Fitting an antibody to density-regulated protein

This site on density-regulated protein poses a mixed chemical problem. Hydrophobic side chains lie along its strands, surrounded by lysines, arginines and exposed backbone. A binder has to cover the greasy surface while compensating any polar groups it separates from water. Every structure and every effect on binding described here was predicted by computer rather than measured.

The target sequence: FFSFIGGRGQIKQKKKTVPQKVTIAKIPRAKKKYVTRVCGLATFDIELKEAQRFFAQKFSCGASVTAEDEIIIQGDFTDDIIDVIQEKWPEVDDDSIDDLGEVKK

The starting antibody Fv: VH: EVQLVESGGGVVQPGRSLRLSCAASGFTISDNDVHWVRQAPGRGLEWVAVIEDEGGEKHYVDSVKGRFTISRDNSKNTLYLQMNSLRAEDTAVYFCASYPERHPPLFEYWGQGTLVTVSS VL: DIQMTQSPSSLSASVGDRVTITCRASQSIDSLLNWYQQKPGKAPNLLIFAASYLQSGVPSRFSGSGSGTEFTLTISSLQPEDFAAYYCLQLYSDTYTFGQGTRLEIK

This is the structural model for those sequences.
């Protein structure tokens, strides 16, 4: 049902851009050793090399850009990283960021 | 700058002992798993031993169990491999290696290696 | 111990070729596998960790795939500096195991 005020619905459809979405995953790399994978920061126009430096400093660990929109962080930071991202980049809201948990492979 | 430097290699007769050292700088060895890996001349890599960061658990390849002991001295930031009852098949270049979790950038570090030759 | 079998043991190729090296584990190791490059007289360098993740500073022509028991290292367009020995390493158990190695030579 469209009201005549709802003619603004076409304006909302004009916002169909690529979804802004960040995903977090915990990836095993060895027995009892993990990396944290962050994908999708580029959908918020966040500079990946800036993000890499920020994570390395914040967690005192190694971090690397490993693909077009992917950062790998040495260690398991899945408990803390959503808050850290949202504090630094408030535009990444709760609806835009998902923790995928442990992802094997 | 992270650096690992092995020393203590040399030529010894079978049945004798050597102690290898791996001096670390730029990171703390007690915070990380640290490994010994060896390579016989003209041969492939063989993992030898690890001392783990947490609890200091030690694991060895079967061929050296009971003869080799991995250890560390945290005050000197140095890893050791005590090699007893040496055999000809222990002849190799010995490397130490670590993947420091608390040191940017994300990278794995290896020493230059030290040669151990066991011959009569 | 978990046995790791690489194939081929040696390979001749030309600059620009696509090269594939395979590593097979004697049991499932999930994706807990590294690939290393080693040049004569040097320590090995890590190329790939967790089967498919590229180590910082490694050229994107290198890629890794696989899980379980079969793993592949691919060089999409071989460069002169890629002529080296290559090793896989399983990190699944308390004791680690290298494959026997693959020597990649210029044709």
């Amino acid at each position: 049902f469209f009201s005549f005020i709802g003619g603004r619905g076409q304006i909302k459809q004009k916002k169909k851009t690529v979804p802004q979405k960040v995903t977090i995953a915990k990836i095993p790399r060895a027995k009892k050793k993990y990396v944290t994978r962050v994908c999708g920061l580029a959908t918020f126009d966040i500079e990946l090399k800036e993000a890499q430096r920020f994570f390395a400093q914040k967690f005192s660990c190694g971090a690397s850009v490993t693909a077009e929109d992917e950062i790998i962080i040495q260690g398991d930071f899945t408990d803390d990283i959503i808050d850290v991202i949202q504090e630094k980049w408030p535009e990444v809201d709760d609806d835009s960021i998902d923790d995928l948990g442990e992802v094997k492979k | 700058e992270v650096q690992l430097v092995e020393s203590g290699g040399g030529v010894v007769q079978p049945g004798r002992s050597l102690r290898l050292s791996c001096a670390a700088s730029g990171f703390t060895i007690s915070d990380n798993d640290v490994h010994w890996v060896r390579q016989a001349p003209g041969r492939g890599l063989e993992w030898v031993a690890v001392i783990e960061d947490e609890g200091g658990e030690k694991h060895y390849v079967d061929s050296v169990k009971g003869r080799f002991t991995i250890s560390r001295d945290n005050s000197k930031n140095t890893l050791y491999l005590q090699m007893n009852s040496l055999r000809a098949e222990d002849t190799a270049v010995y490397f130490c290696a670590s993947y420091p979790e608390r040191h940017p950038p994300l990278f794995e570090y290896w020493g230059q290696g030290t040669l151990v030759t066991v011959s009569s | 111990d978990i046995q790791m079998t690489q194939s081929p043991s040696s390979l001749s190729a030309s600059v620009g070729d696509r090269v594939t090296i395979t590593c097979r584990a004697s049991q499932s190791i999930d994706s807990l596998l590294n690939w290393y490059q080693q040049k004569p007289g040097k320590a090995p360098n890590l190329l790939i960790f967790a089967a498919s993740y590229l180590q910082s500073g490694v050229p994107s022509r290198f890629s890794g795939s696989g899980s379980g028991t079969e793993f592949t290292l691919t060089i999409s367009s071989l460069q002169p500096e890629d002529f080296a020995a290559y090793y896989c390493l399983q990190l699944y158990s308390d004791t680690y195991t290298f494959g026997q190695g693959t020597r990649l030579e210029i044709k």

Numbering is sequential along each chain, and antibody residues are marked VH or VL. At the start, VH Y99, E101 and L106 gathered around target Q74, VL F49 and Y53 covered target I72, and acidic residues paired with target R29, K31 and K33. Each round modified the parent sequence, meaning the best design up to that point, and only improvements were carried forward.

In round 1, VL Y53V greatly decreased predicted affinity. The tyrosine had rested against target I27 and I72 and hydrogen-bonded to target R37. Valine, short and without a hydroxyl, kept only the I72 contact, suggesting that hydrophobicity alone was not enough here.

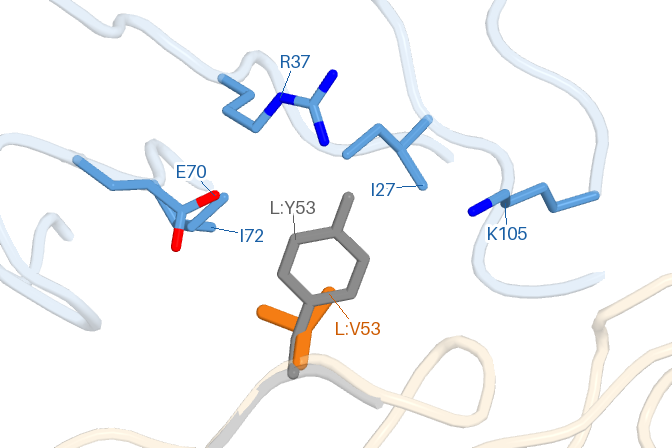
VL Y53V, with the old side chain in gray, the new one in orange, and target residues including I27, R37 and I72 in blue. Each close-up shows one of several predicted models, with close polar atoms joined by dashes; the text goes by what most predictions agree on, which may be fewer bonds.

Round 2 tried VH Y99F/L106K, which underperformed badly in silico. Phenylalanine lost the tyrosine's contacts with target R29 and Q74, including a hydrogen bond, while lysine only grazed target G62 and Q74, where leucine had packed. The antibody also shifted on the target. Either the missing hydroxyl or the new charge could have been responsible.

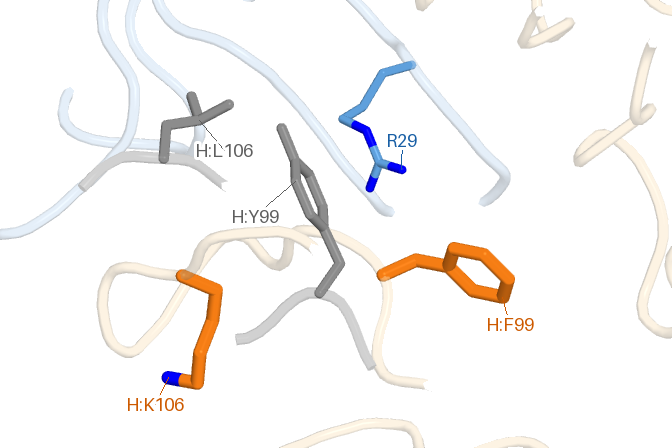
VH Y99F/L106K near target R29, with the old binder superimposed on the new pose.

Round 3 combined VH H103P/VL Y92G, and predicted affinity increased. Neither position had much contact with the target before or after. Elsewhere, VH P100 gained a backbone hydrogen bond to target Q74 and VH R102 settled against target C61, although VL L91 lost its backbone bond to target K31. Proline restricts a backbone and glycine loosens one, so the loops may have adjusted, but neither replacement can be credited alone. Both entered the parent sequence.

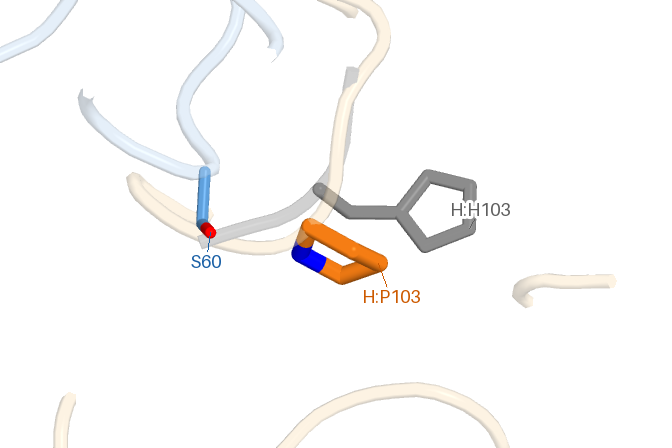
VH H103P beside target S60.

VL S52R, in round 4, outperformed the parent sequence in silico and was also kept. Serine had made no lasting contact, whereas arginine came close to target R37. Two positive charges would ordinarily repel, so this contact did not explain the gain.

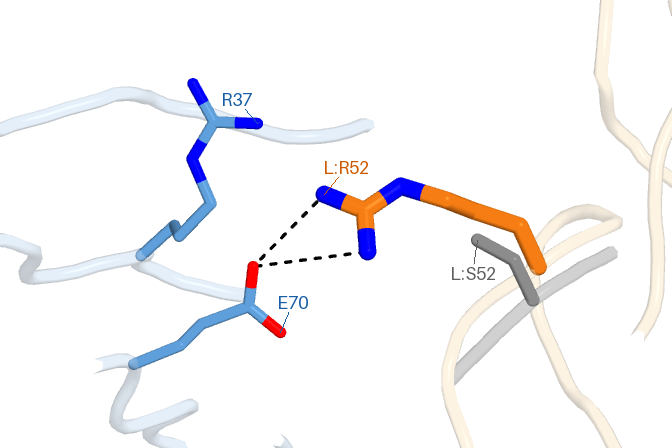
VL S52R with target R37 and E70.

With VH E101N in round 5, predicted affinity decreased. Glutamate had lain against target Q74 and shared a backbone hydrogen bond with target G62. Asparagine instead hydrogen-bonded to target R29 and touched target K33, while VH Y99 and R102 each lost a hydrogen bond. The new contacts apparently did not make up for the loop's lost anchoring.

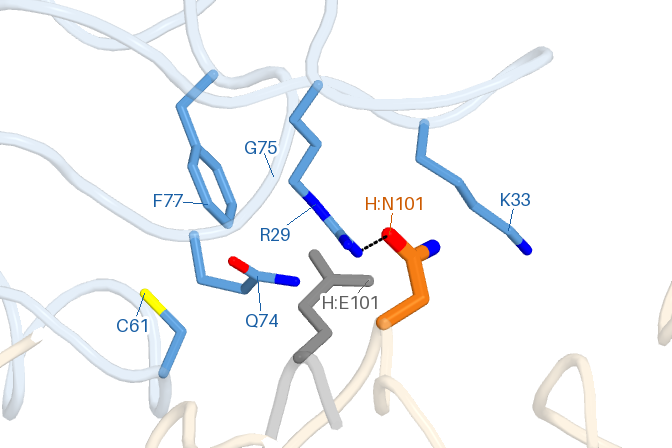
VH E101N among target R29, K33, C61 and Q74.

Round 6 introduced VL Y53K and brought a large decrease in predicted affinity. Lysine formed a salt bridge with target E70 but gave up the ring's packing against target I27, R37, E70 and I72, along with the hydrogen bond to R37. A charge pair seemed a poor substitute for that broad coverage.

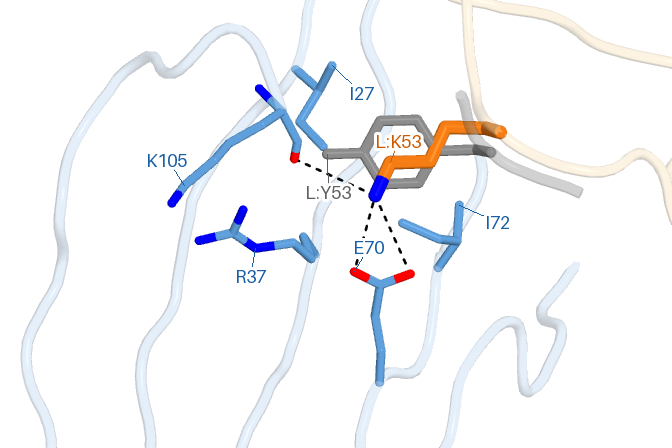
VL Y53K with target I27, R37, E70 and I72.

In round 7, VH Y99L underperformed by a wide margin in silico. Tyrosine had leaned on target R29 and made a backbone hydrogen bond to target Q74, while leucine merely brushed R29. VH E101 and R102 lost contacts too, so the flat ring may have helped support the surrounding loop.

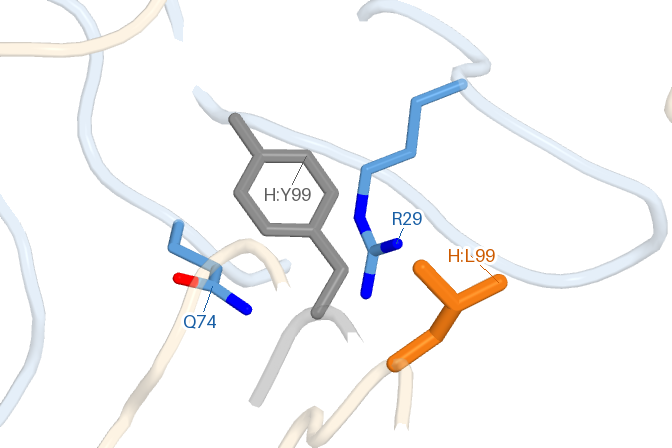
VH Y99L beside target R29 and Q74.

VL Y53P followed in round 8, and predicted affinity decreased sharply. Proline retained none of the tyrosine's contacts with target I27, R37, E70 or I72. It may also have strained the loop, but lost coverage would account for this result as well as those for valine and lysine.

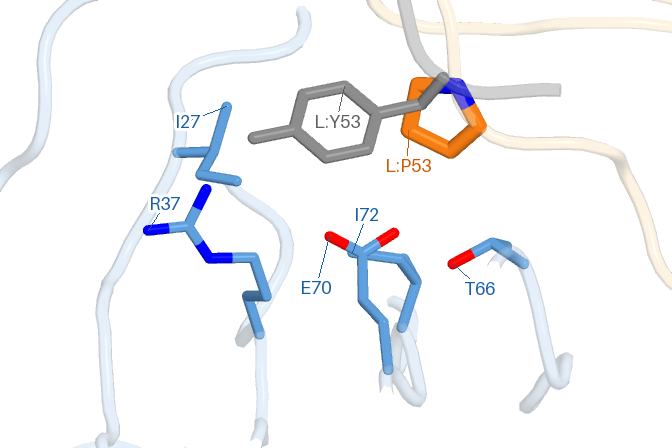
VL Y53P with target I27, R37, T66, E70 and I72.

Round 9 tested VH L106M, which increased predicted affinity and joined the parent sequence. Like leucine, methionine lay against target G62, I72 and Q74, though it no longer packed against target S64. Its flexible, unbranched chain may have fitted the surface more comfortably, but no added contact accounted for the improvement.

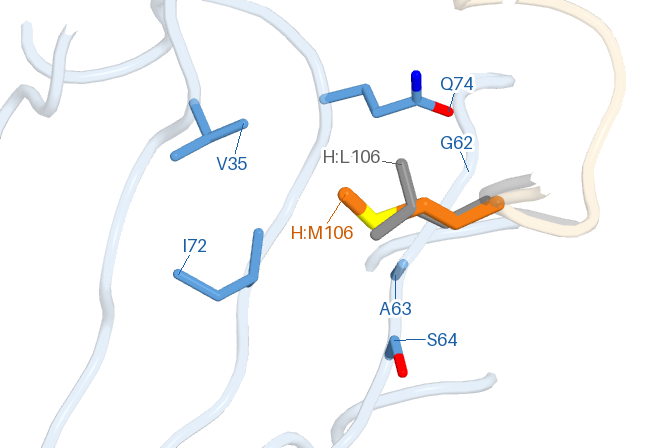
VH L106M among target G62, S64, I72 and Q74.

In round 10, VL D94N left predicted affinity essentially unchanged, so aspartate stayed. Its salt bridge to target K31 became a hydrogen bond from the neutral amide. The charge may have been dispensable because VH E52 and E57 also paired with that lysine.

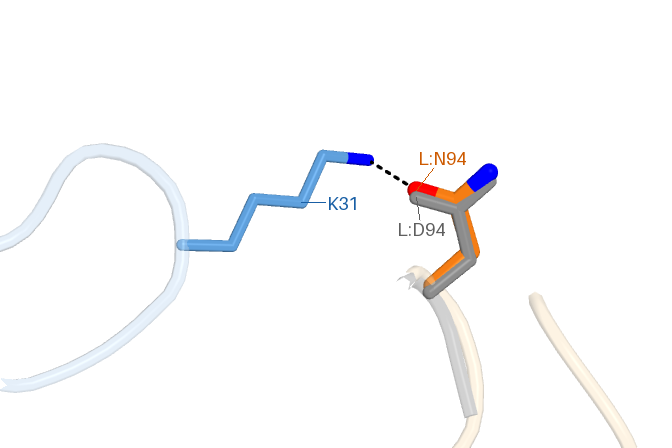
VL D94N beside target K31.

VL R52H, in round 11, performed about level with the parent sequence in silico and was not adopted. By this stage the arginine had a salt bridge to target E70 while remaining near target R37. Histidine had neither interaction and only skimmed target K105. Losing an attraction and a repulsion together may have canceled out.

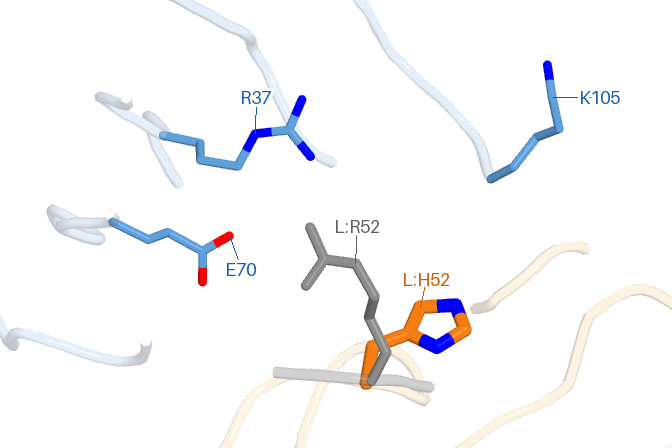
VL R52H with target R37, E70 and K105.

Round 12 paired VH Y99H/VL S56Y, and predicted affinity decreased. Histidine traded the tyrosine's packing against target Q74 for a hydrogen bond to it and contact with target R29. VL position 56 remained at the fringe, near target S64. Meanwhile, VH P100 lost its backbone bond to target Q74, and VH P104 and VL L91 lost packing. Those indirect losses may have mattered, but the effects of the two replacements could not be separated.

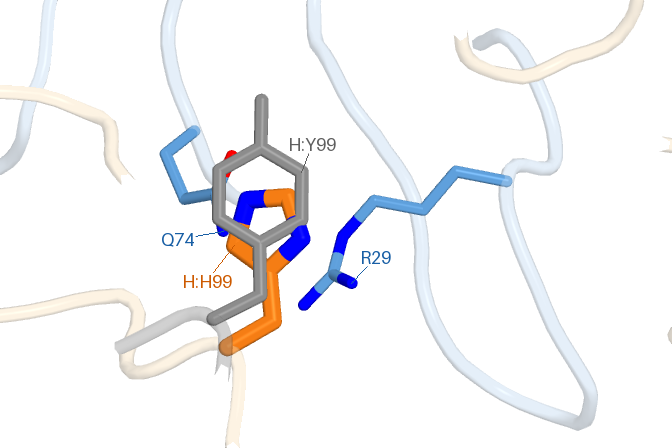
VH Y99H beside target R29 and Q74.

In round 13, VH E101T/VL L32A underperformed severely in silico. Threonine made only glancing contact where glutamate had provided a salt bridge to target R29, a backbone bond to target G62 and packing against target Q74. Alanine touched target A30 in place of the leucine's partners, target P28 and R29. Both replacements shortened a contacting side chain, and either could have driven the decline.

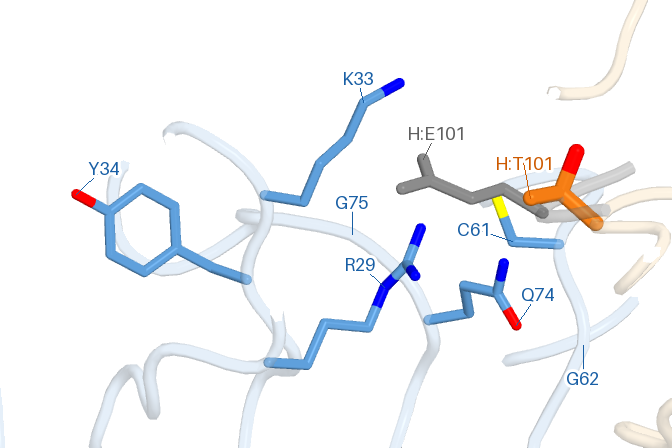
VH E101T among target R29, K33, G62 and Q74.

Round 14 tried VL Y53M, which decreased predicted affinity. Methionine preserved the packing against target I27 and I72 but lost the contacts with target R37 and E70. The penalty was milder than for the earlier replacements here, consistent with tyrosine doing two jobs: covering the isoleucines and engaging their polar neighbors.

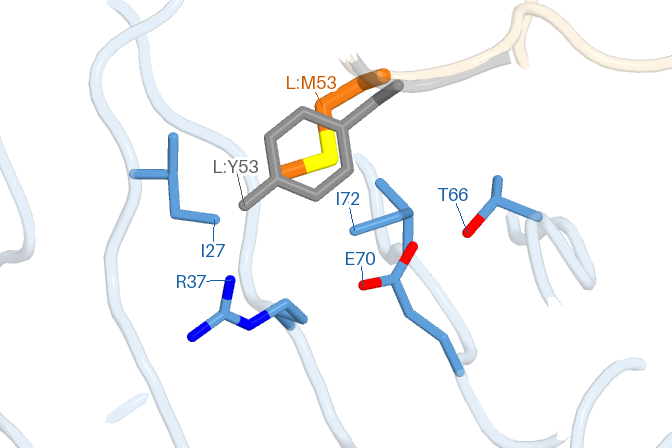
VL Y53M with target I27, R37, E70 and I72.

VH E57F underperformed the parent sequence in silico in round 15. The glutamate's salt bridge to target K31 disappeared, and phenylalanine found no stable partner. Unlike the asparagine in round 10, this side chain could offer the lysine no hydrogen bond, which may explain the different outcome.

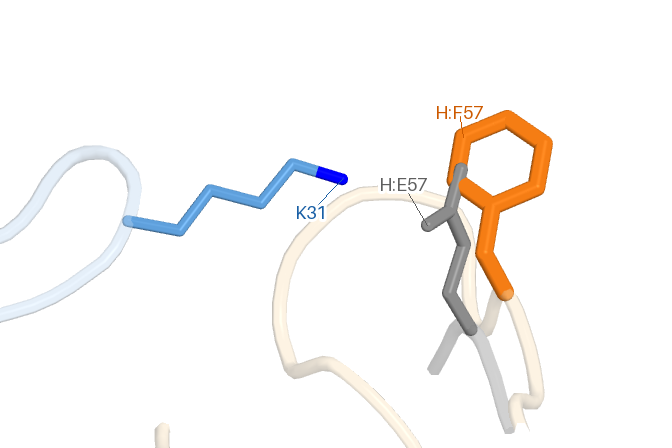
VH E57F beside target K31.

For VH M106Y in round 16, predicted affinity decreased. Tyrosine still met target G62 and Q74 but lost the methionine's contact with target I72. Along the same loop, VH E101 lost its backbone bond to target G62, and VH R102 and P104 lost packing. The rigid ring was probably too bulky to fit without disturbing its neighbors.

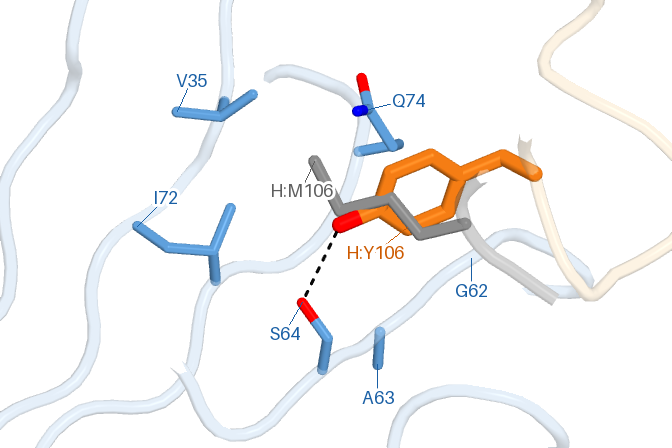
VH M106Y among target G62, S64, I72 and Q74.

In round 17, VL S31G made no appreciable difference to predicted affinity, and serine was retained. Its hydrogen bond to the backbone of target K104 gave way to a faint contact. VL L32 and A50 gained packing while VL F49 lost some, so the bond was either of little value or offset by these adjustments.

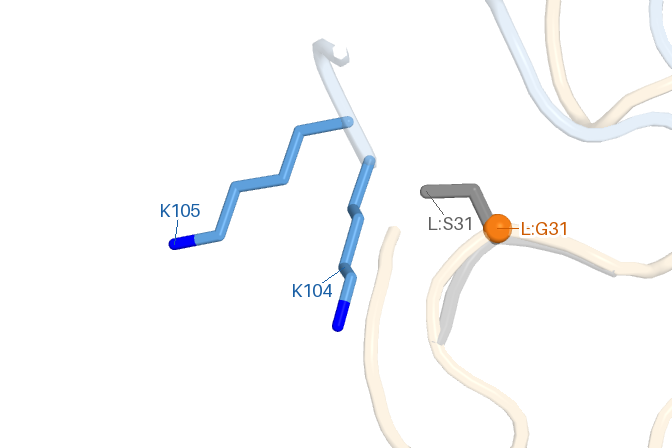
VL S31G near target K104 and K105.

The best design overall was the one from round 9, carrying VH H103P/L106M and VL S52R/Y92G. It far outperformed the starting antibody in silico, and its interface was predicted with confidence.

Its sequence: VH: EVQLVESGGGVVQPGRSLRLSCAASGFTISDNDVHWVRQAPGRGLEWVAVIEDEGGEKHYVDSVKGRFTISRDNSKNTLYLQMNSLRAEDTAVYFCASYPERPPPMFEYWGQGTLVTVSS VL: DIQMTQSPSSLSASVGDRVTITCRASQSIDSLLNWYQQKPGKAPNLLIFAARYLQSGVPSRFSGSGSGTEFTLTISSLQPEDFAAYYCLQLGSDTYTFGQGTRLEIK

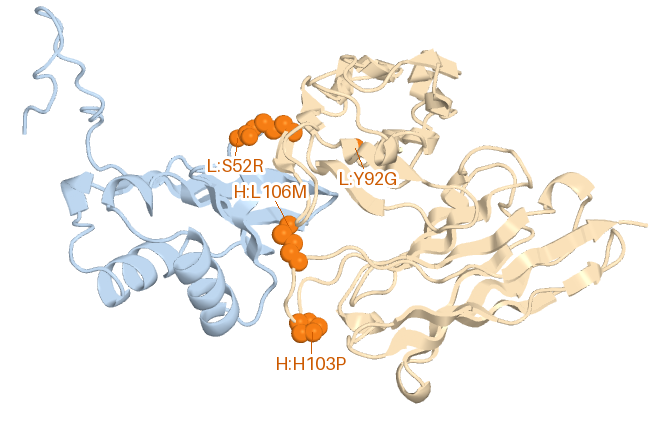
The whole final complex, with the target in pale blue, the binder in pale orange and the side chains that differ from the start as orange spheres.

For this target, the predictions favored two tyrosines. VL Y53 covered target I27 and I72 while hydrogen-bonding to target R37, and VH Y99 lay against target Q74. Every design that replaced either did worse. Near Q74, the predictions also favored glutamate at VH 101 and a flexible hydrophobic side chain at VH 106, where methionine surpassed both leucine and tyrosine. That loop's hydrogen bonds to the target backbone appeared worth protecting, and VH P103 with VL G92 helped when introduced as a pair.

Around target K31 and K33, the favored surface was acidic, with glutamate preferred over phenylalanine at VH 57. There was more freedom at VL 94, which tolerated asparagine, and VL 31, which tolerated glycine. At VL 52, arginine improved on serine and histidine did about as well. The changes to avoid, on these predictions, were removing either tyrosine ring, shortening VH E101, crowding VH 106, and exchanging broad packing for an isolated salt bridge.